# Mutating a minibinder against Salinicola acireductone dioxygenase

The target was acireductone dioxygenase from Salinicola.

Target sequence: MSFLHVYHEADGDQPLLSTHDAYRIALEMSSIEIYFDRRELTELPVGIDTQQLMVLNNETAIDIQRLSGRQYCDLRGMSPQYPGLELRRELLCTESSNDEETWHLFLRGQAIFYFHLNYRVYVVGCDRGDLISVPAGLPHWLDIGPEPDFLLLALSNTRSPNLIATASDIALRFPRFERLVDNVAA

Starting binder sequence: MLTKEEFLEIIDDKEGDLEELFDFLLEEVGIGEVLSDIGSELNSDSKIKISDDKLKKAFAKSIKRFSEEKVKKNLKDLVIAAFELKNQ

Co-folded model of the target and the binder:
């Protein structure tokens, strides 16, 4: 389920705004020049390999390349069997900026983007069908959760976007994936 | 040059100072290259450049959050993956 929580940068305990409405999320993110949209995706066959997955999503990838103006599209993800998951999570959970704008379409699973600007932290939970942009130079971080299992199309203008850490440890002061994503056991 | 098994043994036997161990593995095994690969499936040379400083900072956070046993397991997994990359 997609969500947005907006916090003052000094108060990670009490959000200023919270919503699960995709239209409201898109509107709030647009106000800070971040694209957000929830798209309908074709259901994925069980056991499909990565090349077949890209063929299946080819029209969507072309549409997003046109929309975003990005020239490269890559398939990225992590599974619970990935080596060093805890360290990878901490690495991604470090405030950084990209040297170019990137776009992300979630094909499976979920992750949380955090954007730091205007004395606020915008916390955006993305899952299957969510398309989100990350502006060049914008301080942000990503929380993939304790057991990441996601797949996304990543769009960029170069093959090797440069992720540059900021000097800030602000990410330590905001709620992590486990607090924000409800894992209700049946 | 040490073998994969010798590195795994060094990790198991390390007493204290896990940051020193991490620095050693960055230098001698190149585990940083494994961490730079964020699951690219289509473009094998598509990597995100990550400084050693950022890697060390992330590791320092990891050792504060997790048990020594969990941290060592992560390091062993990274060593194994790094040796698999060298065989490609």
């Amino acid at each position: 389920m997609s969500f947005l929580h907006v916090y003052h940068e000094a108060d990670g305990d009490q959000p200023l705004l919270s919503t699960h409405d995709a239209y409201r999320i898109a509107l709030e993110m647009s106000s800070i020049e971040i694209y957000f949209d929830r798209r309908e995706l074709t259901e994925l066959p069980v056991g499909i390999d990565t090349q077949q997955l890209m063929v299946l999503n080819n029209e969507t990838a072309i549409d997003i390349q046109r929309l975003s103006g990005r020239q490269y599209c890559d398939l990225r993800g992590m599974s619970p069997q990935y080596p060093g998951l805890e360290l990878r999570r901490e690495l991604l959970c470090t405030e950084s900026s990209n040297d170019e704008e990137t776009w992300h379409l979630f094909l499976r699973g979920q992750a949380i983007f955090y954007f730091h600007l205007n004395y606020r932290v915008y916390v955006v939970g993305c899952d299957r069908g969510d398309l989100i942009s990350v502006p060049a130079g914008l301080p942000h971080w990503l929380d993939i959760g304790p057991e990441p299992d996601f797949l996304l199309l990543a769009l960029s203008n170069t093959r090797s976007p440069n992720l540059i850490a900021t000097a800030s440890d602000i990410a330590l002061r905001f709620p992590r994936f486990e607090r924000l994503v409800d894992n209700v056991a049946a | 040059m040490l073998t994969k098994e010798e590195f795994l043994e060094i990790i198991d036997d390390k007493e204290g100072d896990l940051e020193e161990l991490f620095d050693f593995l960055l230098e001698e095994v190149g585990i940083g290259e494994v961490l730079s690969d964020i699951g690219s499936e289509l473009n094998s040379d598509s990597k995100i450049k990550i400084s050693d400083d950022k890697l060390k900072k992330a590791f320092a956070k990891s050792i504060k959050r997790f048990s020594e046993e969990k941290v060592k397991k992560n390091l062993k997994d990274l060593v194994i993956a790094a040796f698999e990359l060298k065989n490609q």

Every structure and outcome here was predicted by computer, with nothing measured in a lab.

## 1. Ile38Phe

Ile38, in the loop after the binder's third helix, only grazed the target's Arg76, Gly77, Met78, Arg88 and Leu92. With phenylalanine there, predicted binding was greatly improved, and the variant became the incumbent.

Phe38 packed against target Arg76, Met78 and Leu92 and formed a backbone hydrogen bond with Gly77. The larger ring probably filled space that isoleucine could not, outweighing the backbone hydrogen bonds lost at binder Glu41 and Lys47.

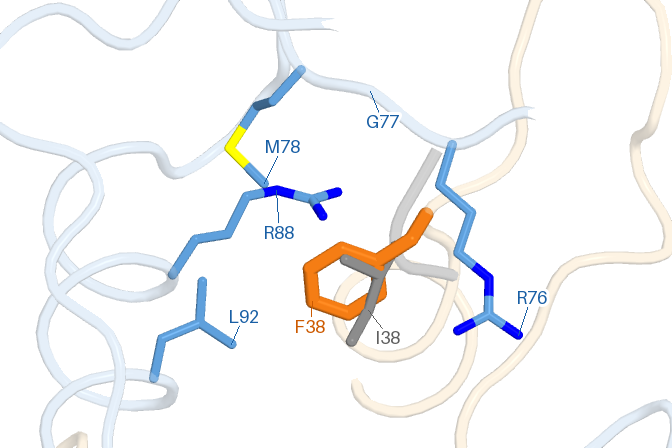
Ile38Phe beside target Arg76, Gly77, Met78, Arg88 and Leu92, with the old side chain gray, the new one orange and target residues blue. The close-ups each come from a single predicted structure, whose polar contacts are dashed; the text counts only contacts that most of the models share.

## 2. Leu42Gln

Further along that binder loop, Leu42 rested against the target's Thr50 and Gln51. Swapping it for glutamine left predicted binding essentially unchanged, so the incumbent stayed.

Gln42 made no lasting contact with the target, suggesting that the leucine's packing had contributed little.

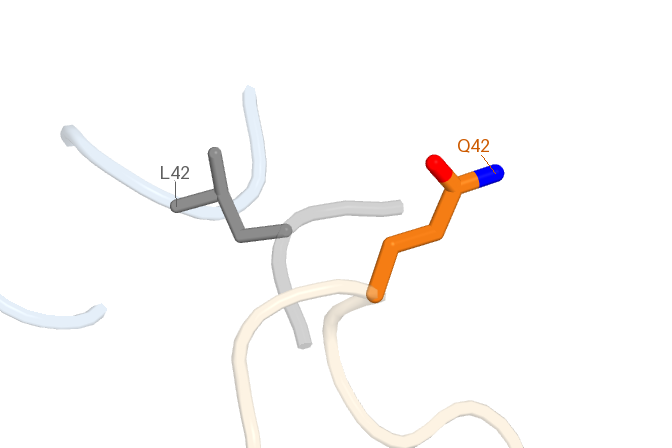
Leu42Gln, with the old binder laid onto the new pose and no target residue near enough to draw.

## 3. Val34Asp

Val34, in the binder's third helix, hydrogen-bonded through its backbone to target Arg88. Predicted affinity fell sharply with aspartate, and the mutation was dropped.

The variant could not be docked with confidence. Aspartate could in principle make the same backbone bond, so that contact does not explain the result. A charge replacing a hydrophobic side chain may have disturbed the binder's own packing.

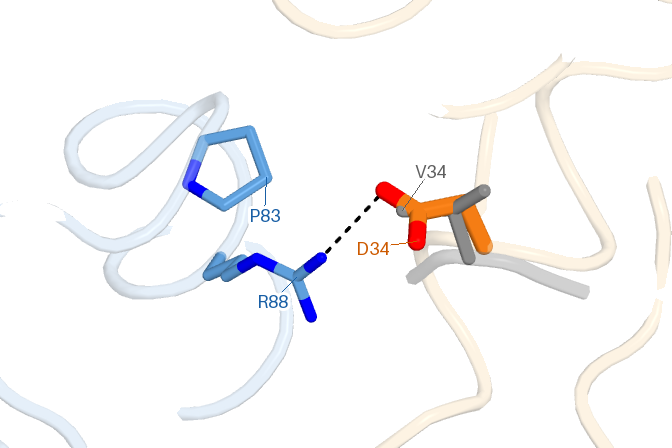
Val34Asp with target Pro83 and Arg88.

## 4. Asn74Arg

In the binder's fifth helix, Asn74 lay against target Gly84 and hydrogen-bonded to Glu86. The arginine variant ranked far lower than the incumbent and was discarded.

No reliable binding arrangement emerged. Arginine might seem a natural partner for glutamate, but this spot at the start of a target helix probably needed a short polar side chain and lacked room for a long one.

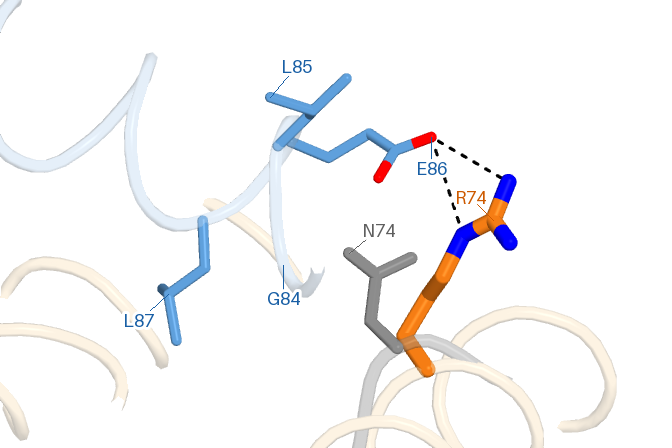
Asn74Arg with target Gly84, Leu85, Glu86 and Leu87.

## 5. Phe38Gly + Phe59Tyr

Binder Phe38 covered the target's Arg76, Met78 and Leu92, while Phe59, in the fourth helix, packed against target Leu87. Together the two mutations greatly reduced predicted binding, and neither was kept.

The binder's placement became too uncertain to assign contacts. Glycine removed a ring that had helped earlier, and tyrosine may have pushed a hydroxyl into hydrophobic surroundings. Either could have been responsible.

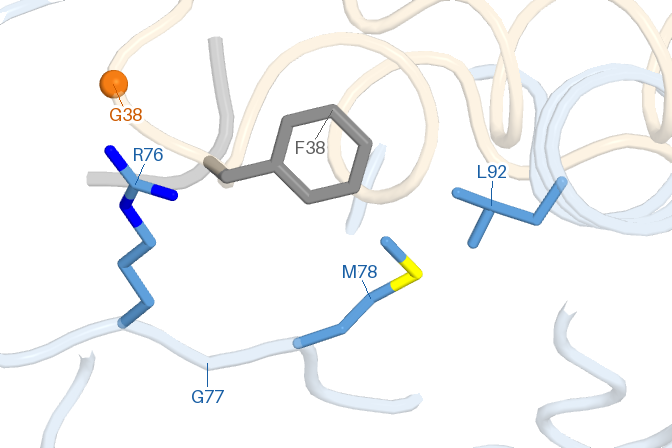
Phe38Gly with target Arg76, Gly77, Met78 and Leu92, the variant laid onto the earlier design's pose.

## 6. Asp52Ala

Asp52, in the binder's fourth helix, had no consistent contact with the target. Predicted affinity increased with alanine, making this variant the incumbent.

Ala52 did not engage the target either, but the preceding binder loop did more: Ser46 packed against target Arg159, and Lys47 made backbone hydrogen bonds to Arg159 and Ser160. The effect was presumably indirect, perhaps because alanine favors a helix and helped position that loop.

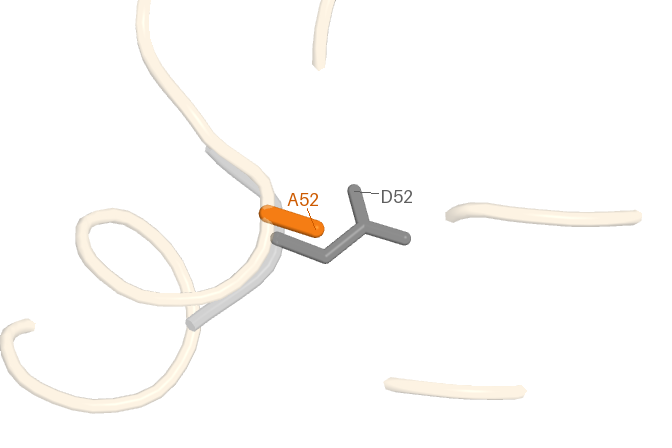
Asp52Ala, with no target residue near enough to draw.

## 7. Phe38Val + Leu42Phe

These mutations replaced two binder loop residues: Phe38, on the target's Arg76, Met78 and Leu92, and Leu42, now against its Gln51 and Met54. Predicted affinity decreased steeply, and the incumbent held.

Val38 kept target Arg76 and the backbone bond to Gly77 but lost Met78 and Leu92. Phe42 packed against target Gly77 and Leu151 and made a backbone hydrogen bond to Thr50, while binder Ser40, Glu41 and Ser46 lost contacts. The damage fit a need for bulk at position 38, though Phe42 could also have distorted the loop.

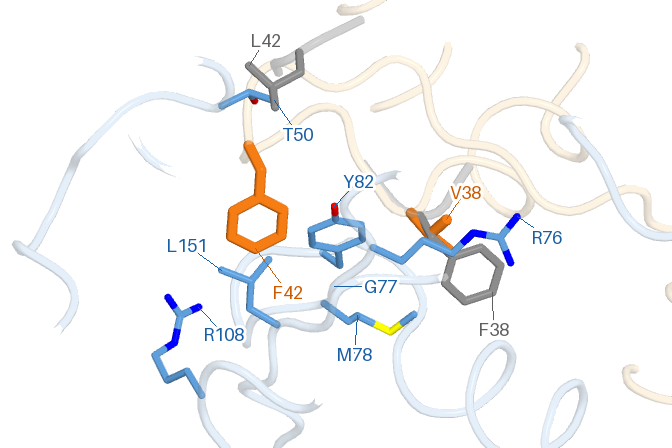
Phe38Val + Leu42Phe among target Thr50, Arg76, Gly77, Met78, Tyr82, Arg108 and Leu151.

## 8. Ser40Phe

Ser40, in the same binder loop, hydrogen-bonded to target Asp74. With phenylalanine in its place, the variant ranked lower and was set aside.

Phe40 packed against the target's Thr50, Leu75 and Leu151 and formed a backbone hydrogen bond with Leu75. However, the Asp74 bond disappeared, binder Leu42 left target Met54, and binder Ser46 let go of target Arg159. In this background, accommodating the ring apparently cost more than it returned.

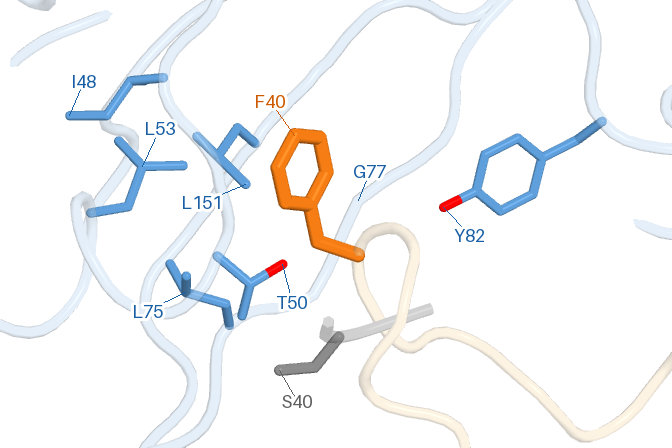
Ser40Phe among target Ile48, Thr50, Leu53, Leu75, Gly77, Tyr82 and Leu151.

## 9. Phe66Tyr

Phe66, in the loop after the binder's fourth helix, leaned on target Glu86. Tyrosine improved predicted binding, and this variant took over as incumbent.

Tyr66 retained that contact and added both packing and a hydrogen bond with target Glu90, although binder Ser46 no longer packed on target Arg159. The hydroxyl likely suited this acidic surface by giving a carboxylate a donor without sacrificing the ring.

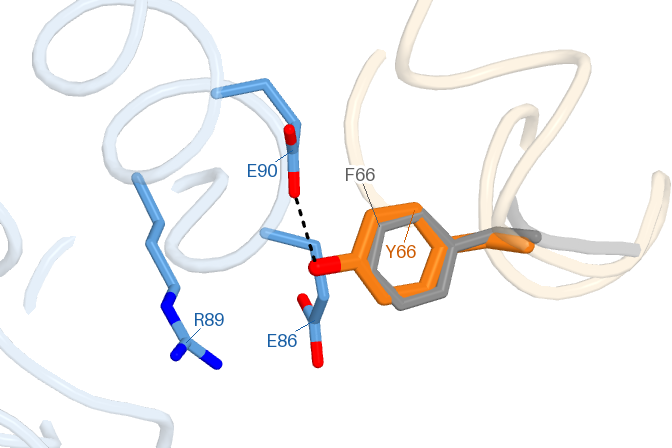
Phe66Tyr with target Glu86, Arg89 and Glu90.

## 10. Ser51Val

Just before the binder's fourth helix, Ser51 brushed the target's Leu163 and Ala165. Valine brought a large fall in predicted affinity and was not retained.

Val51 found no steady partner, and the binder shifted on the target. Binder Asp37 traded its backbone bond to target Arg88 for a salt bridge, while Phe38 and Ser46 lost their hydrogen bonds to target Gly77 and Arg76. Serine often caps the start of a helix, so losing such a cap may have caused the movement.

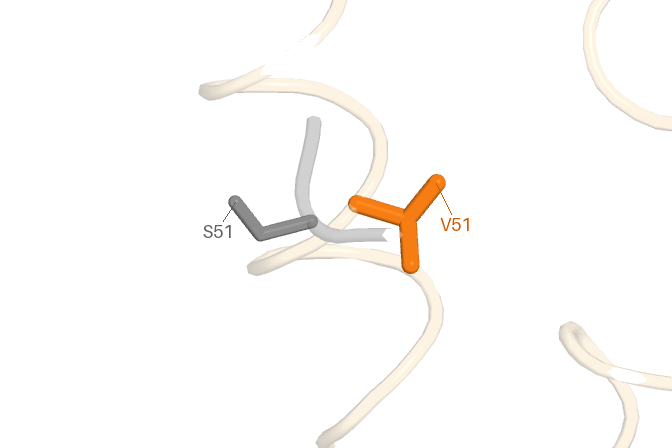
Ser51Val, with the old binder laid onto the new pose and no target residue near enough to draw.

## 11. Lys49His

The binder's loop residue Lys49 packed against target Ser160 and Asn162 and made backbone hydrogen bonds with Pro161 and Leu163. The histidine variant ranked about level with the incumbent, which remained in place.

His49 preserved both backbone bonds and the Asn162 contact, losing only Ser160. The main chain seemed to do most of the work here.

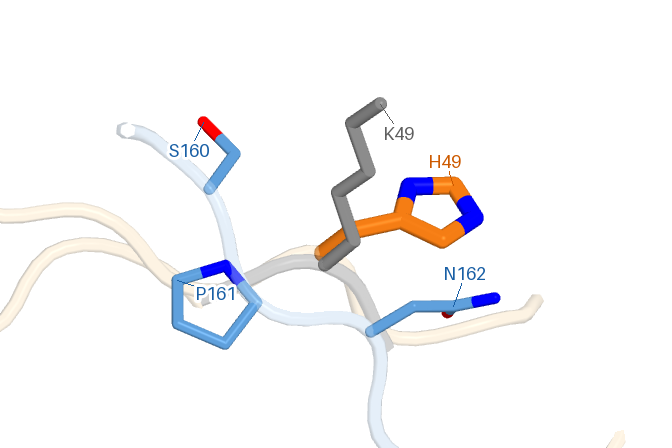
Lys49His with target Ser160, Pro161 and Asn162.

## 12. Lys54Phe + Tyr66Gln

Lys54, in the binder's fourth helix, hydrogen-bonded to target Ser96 and the backbone of Leu91 and Thr94, and also lay against Leu163 and Ala165. Binder Tyr66 engaged target Glu86 and Glu90. Replacing both reduced predicted binding, so the incumbent stood.

Phe54 packed against target Leu91, Thr94, Leu163 and Ala165 but could not reproduce lysine's hydrogen bonds. Gln66 hydrogen-bonded to target Glu86 but lost Glu90. Both losses were plausible causes, and this variant could not separate them.

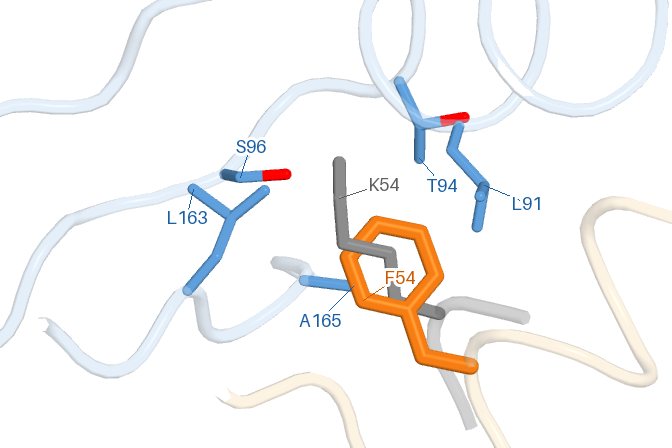
Lys54Phe with target Leu91, Thr94, Ser96, Leu163 and Ala165.

## 13. Ala81Asp

Ala81, in the binder's fifth helix, touched target Pro83. Predicted affinity was about the same with aspartate, and the mutation was not carried forward.

Asp81 still packed against Pro83. Elsewhere, the backbone bond to target Gly77 passed from binder Phe38 to Gly39, among other gains and losses that may have balanced out. Position 81 was probably exposed enough to tolerate a charge.

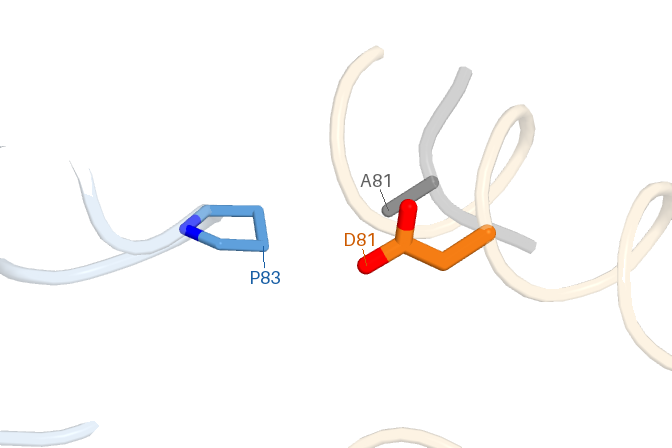
Ala81Asp with target Pro83.

## 14. Ser40Phe + Lys57Ala

In this incumbent, the binder's Ser40 only skimmed target Leu75 and Arg76, and Lys57, in the fourth helix, hydrogen-bonded to the backbone of target Thr166. Predicted affinity rose with the pair, and both mutations were kept.

Phe40 settled against the target's Thr50, Leu53, Leu75 and Leu151, with backbone hydrogen bonds to Leu75 and Tyr82. Binder Leu42 gained packing on target Tyr82 and Pro83, while Ala57 made no steady contact.

Ser40Phe alone had ranked lower, but that was before Phe66Tyr and when Ser40 still had a hydrogen bond to lose. The changed background, Lys57Ala or both may have made the difference, so neither mutation could take sole credit.

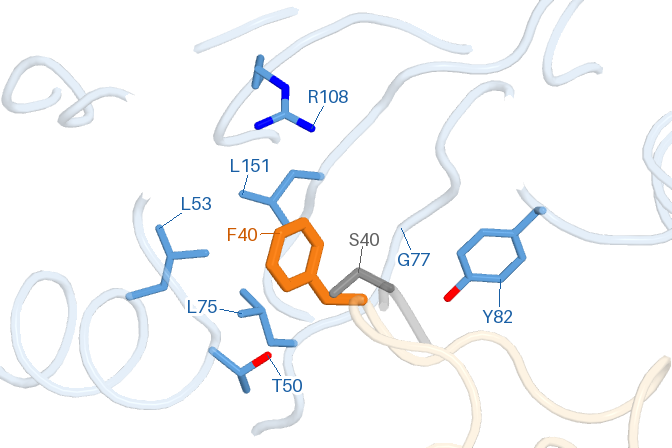
Ser40Phe among target Thr50, Leu53, Leu75, Gly77, Tyr82, Arg108 and Leu151.

## 15. Phe22Trp

Phe22, in the binder's second helix, packed against target Leu87. With tryptophan, predicted affinity decreased, and the incumbent was retained.

Trp22 had no stable contact with the target, and new hydrogen bonds from binder Ser51 and Lys54 did not compensate. The bulkier ring probably fit poorly among the binder side chains around target Leu87.

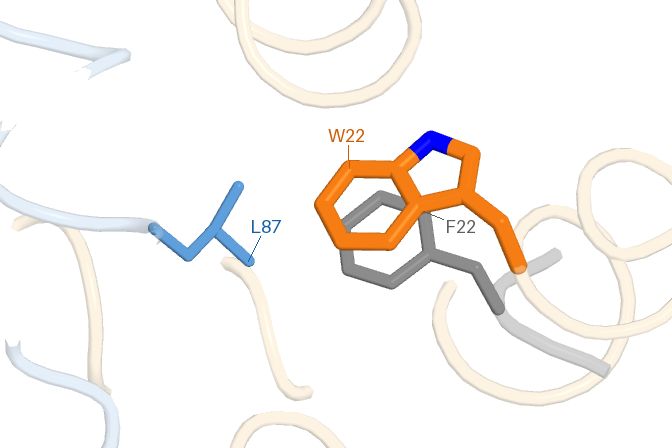
Phe22Trp with target Leu87.

## The best design and what the target wants

The best design was variant 14, carrying Ile38Phe + Ser40Phe + Asp52Ala + Lys57Ala + Phe66Tyr. It ranked far higher than the start and had a confidently predicted interface.

Final binder sequence: MLTKEEFLEIIDDKEGDLEELFDFLLEEVGIGEVLSDFGFELNSDSKIKISADKLKAAFAKSIKRYSEEKVKKNLKDLVIAAFELKNQ

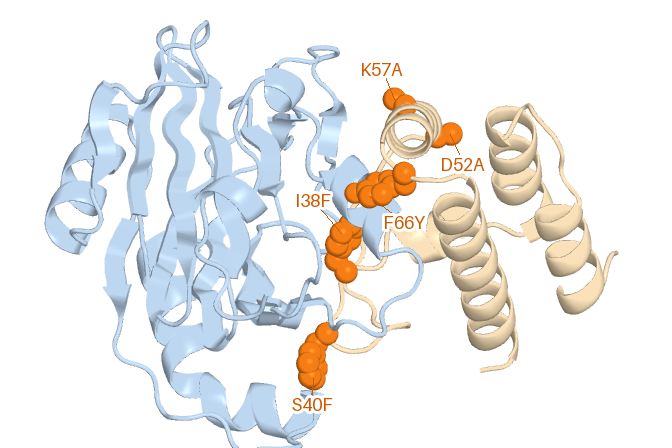
The whole final complex, with the target pale blue, the binder pale orange and side chains that differ from the start as orange spheres.

The predictions favored a large aromatic residue at binder position 38, covering target Met78 and Leu92 while its backbone paired with Gly77. Phe40 could occupy the neighboring patch around target Leu75 and Leu151, but was favored only alongside Ala57 and Tyr66. Binder Phe22, Leu35 and Phe59 supplied hydrophobic packing for target Leu87, as Ile50, Leu55 and Ala58 did for Leu91.

At the target's acidic Glu86 and Glu90, the models favored well-fitted donors, namely binder Tyr66 and the compact Asn74, supported by salt bridges from Arg65 and Lys70. Binder Lys54 added hydrogen bonds to target Leu91 and Ser96. Positions 42, 49 and 81 each tolerated a polar replacement, and alanine was preferred to aspartate at 52.

The predictions argued against Asp at binder position 34, Arg at 74, Val at 51 and Trp at 22. Shrinking Phe38 or replacing Lys54 and Tyr66 also looked unfavorable, though those changes were seen only in double mutants.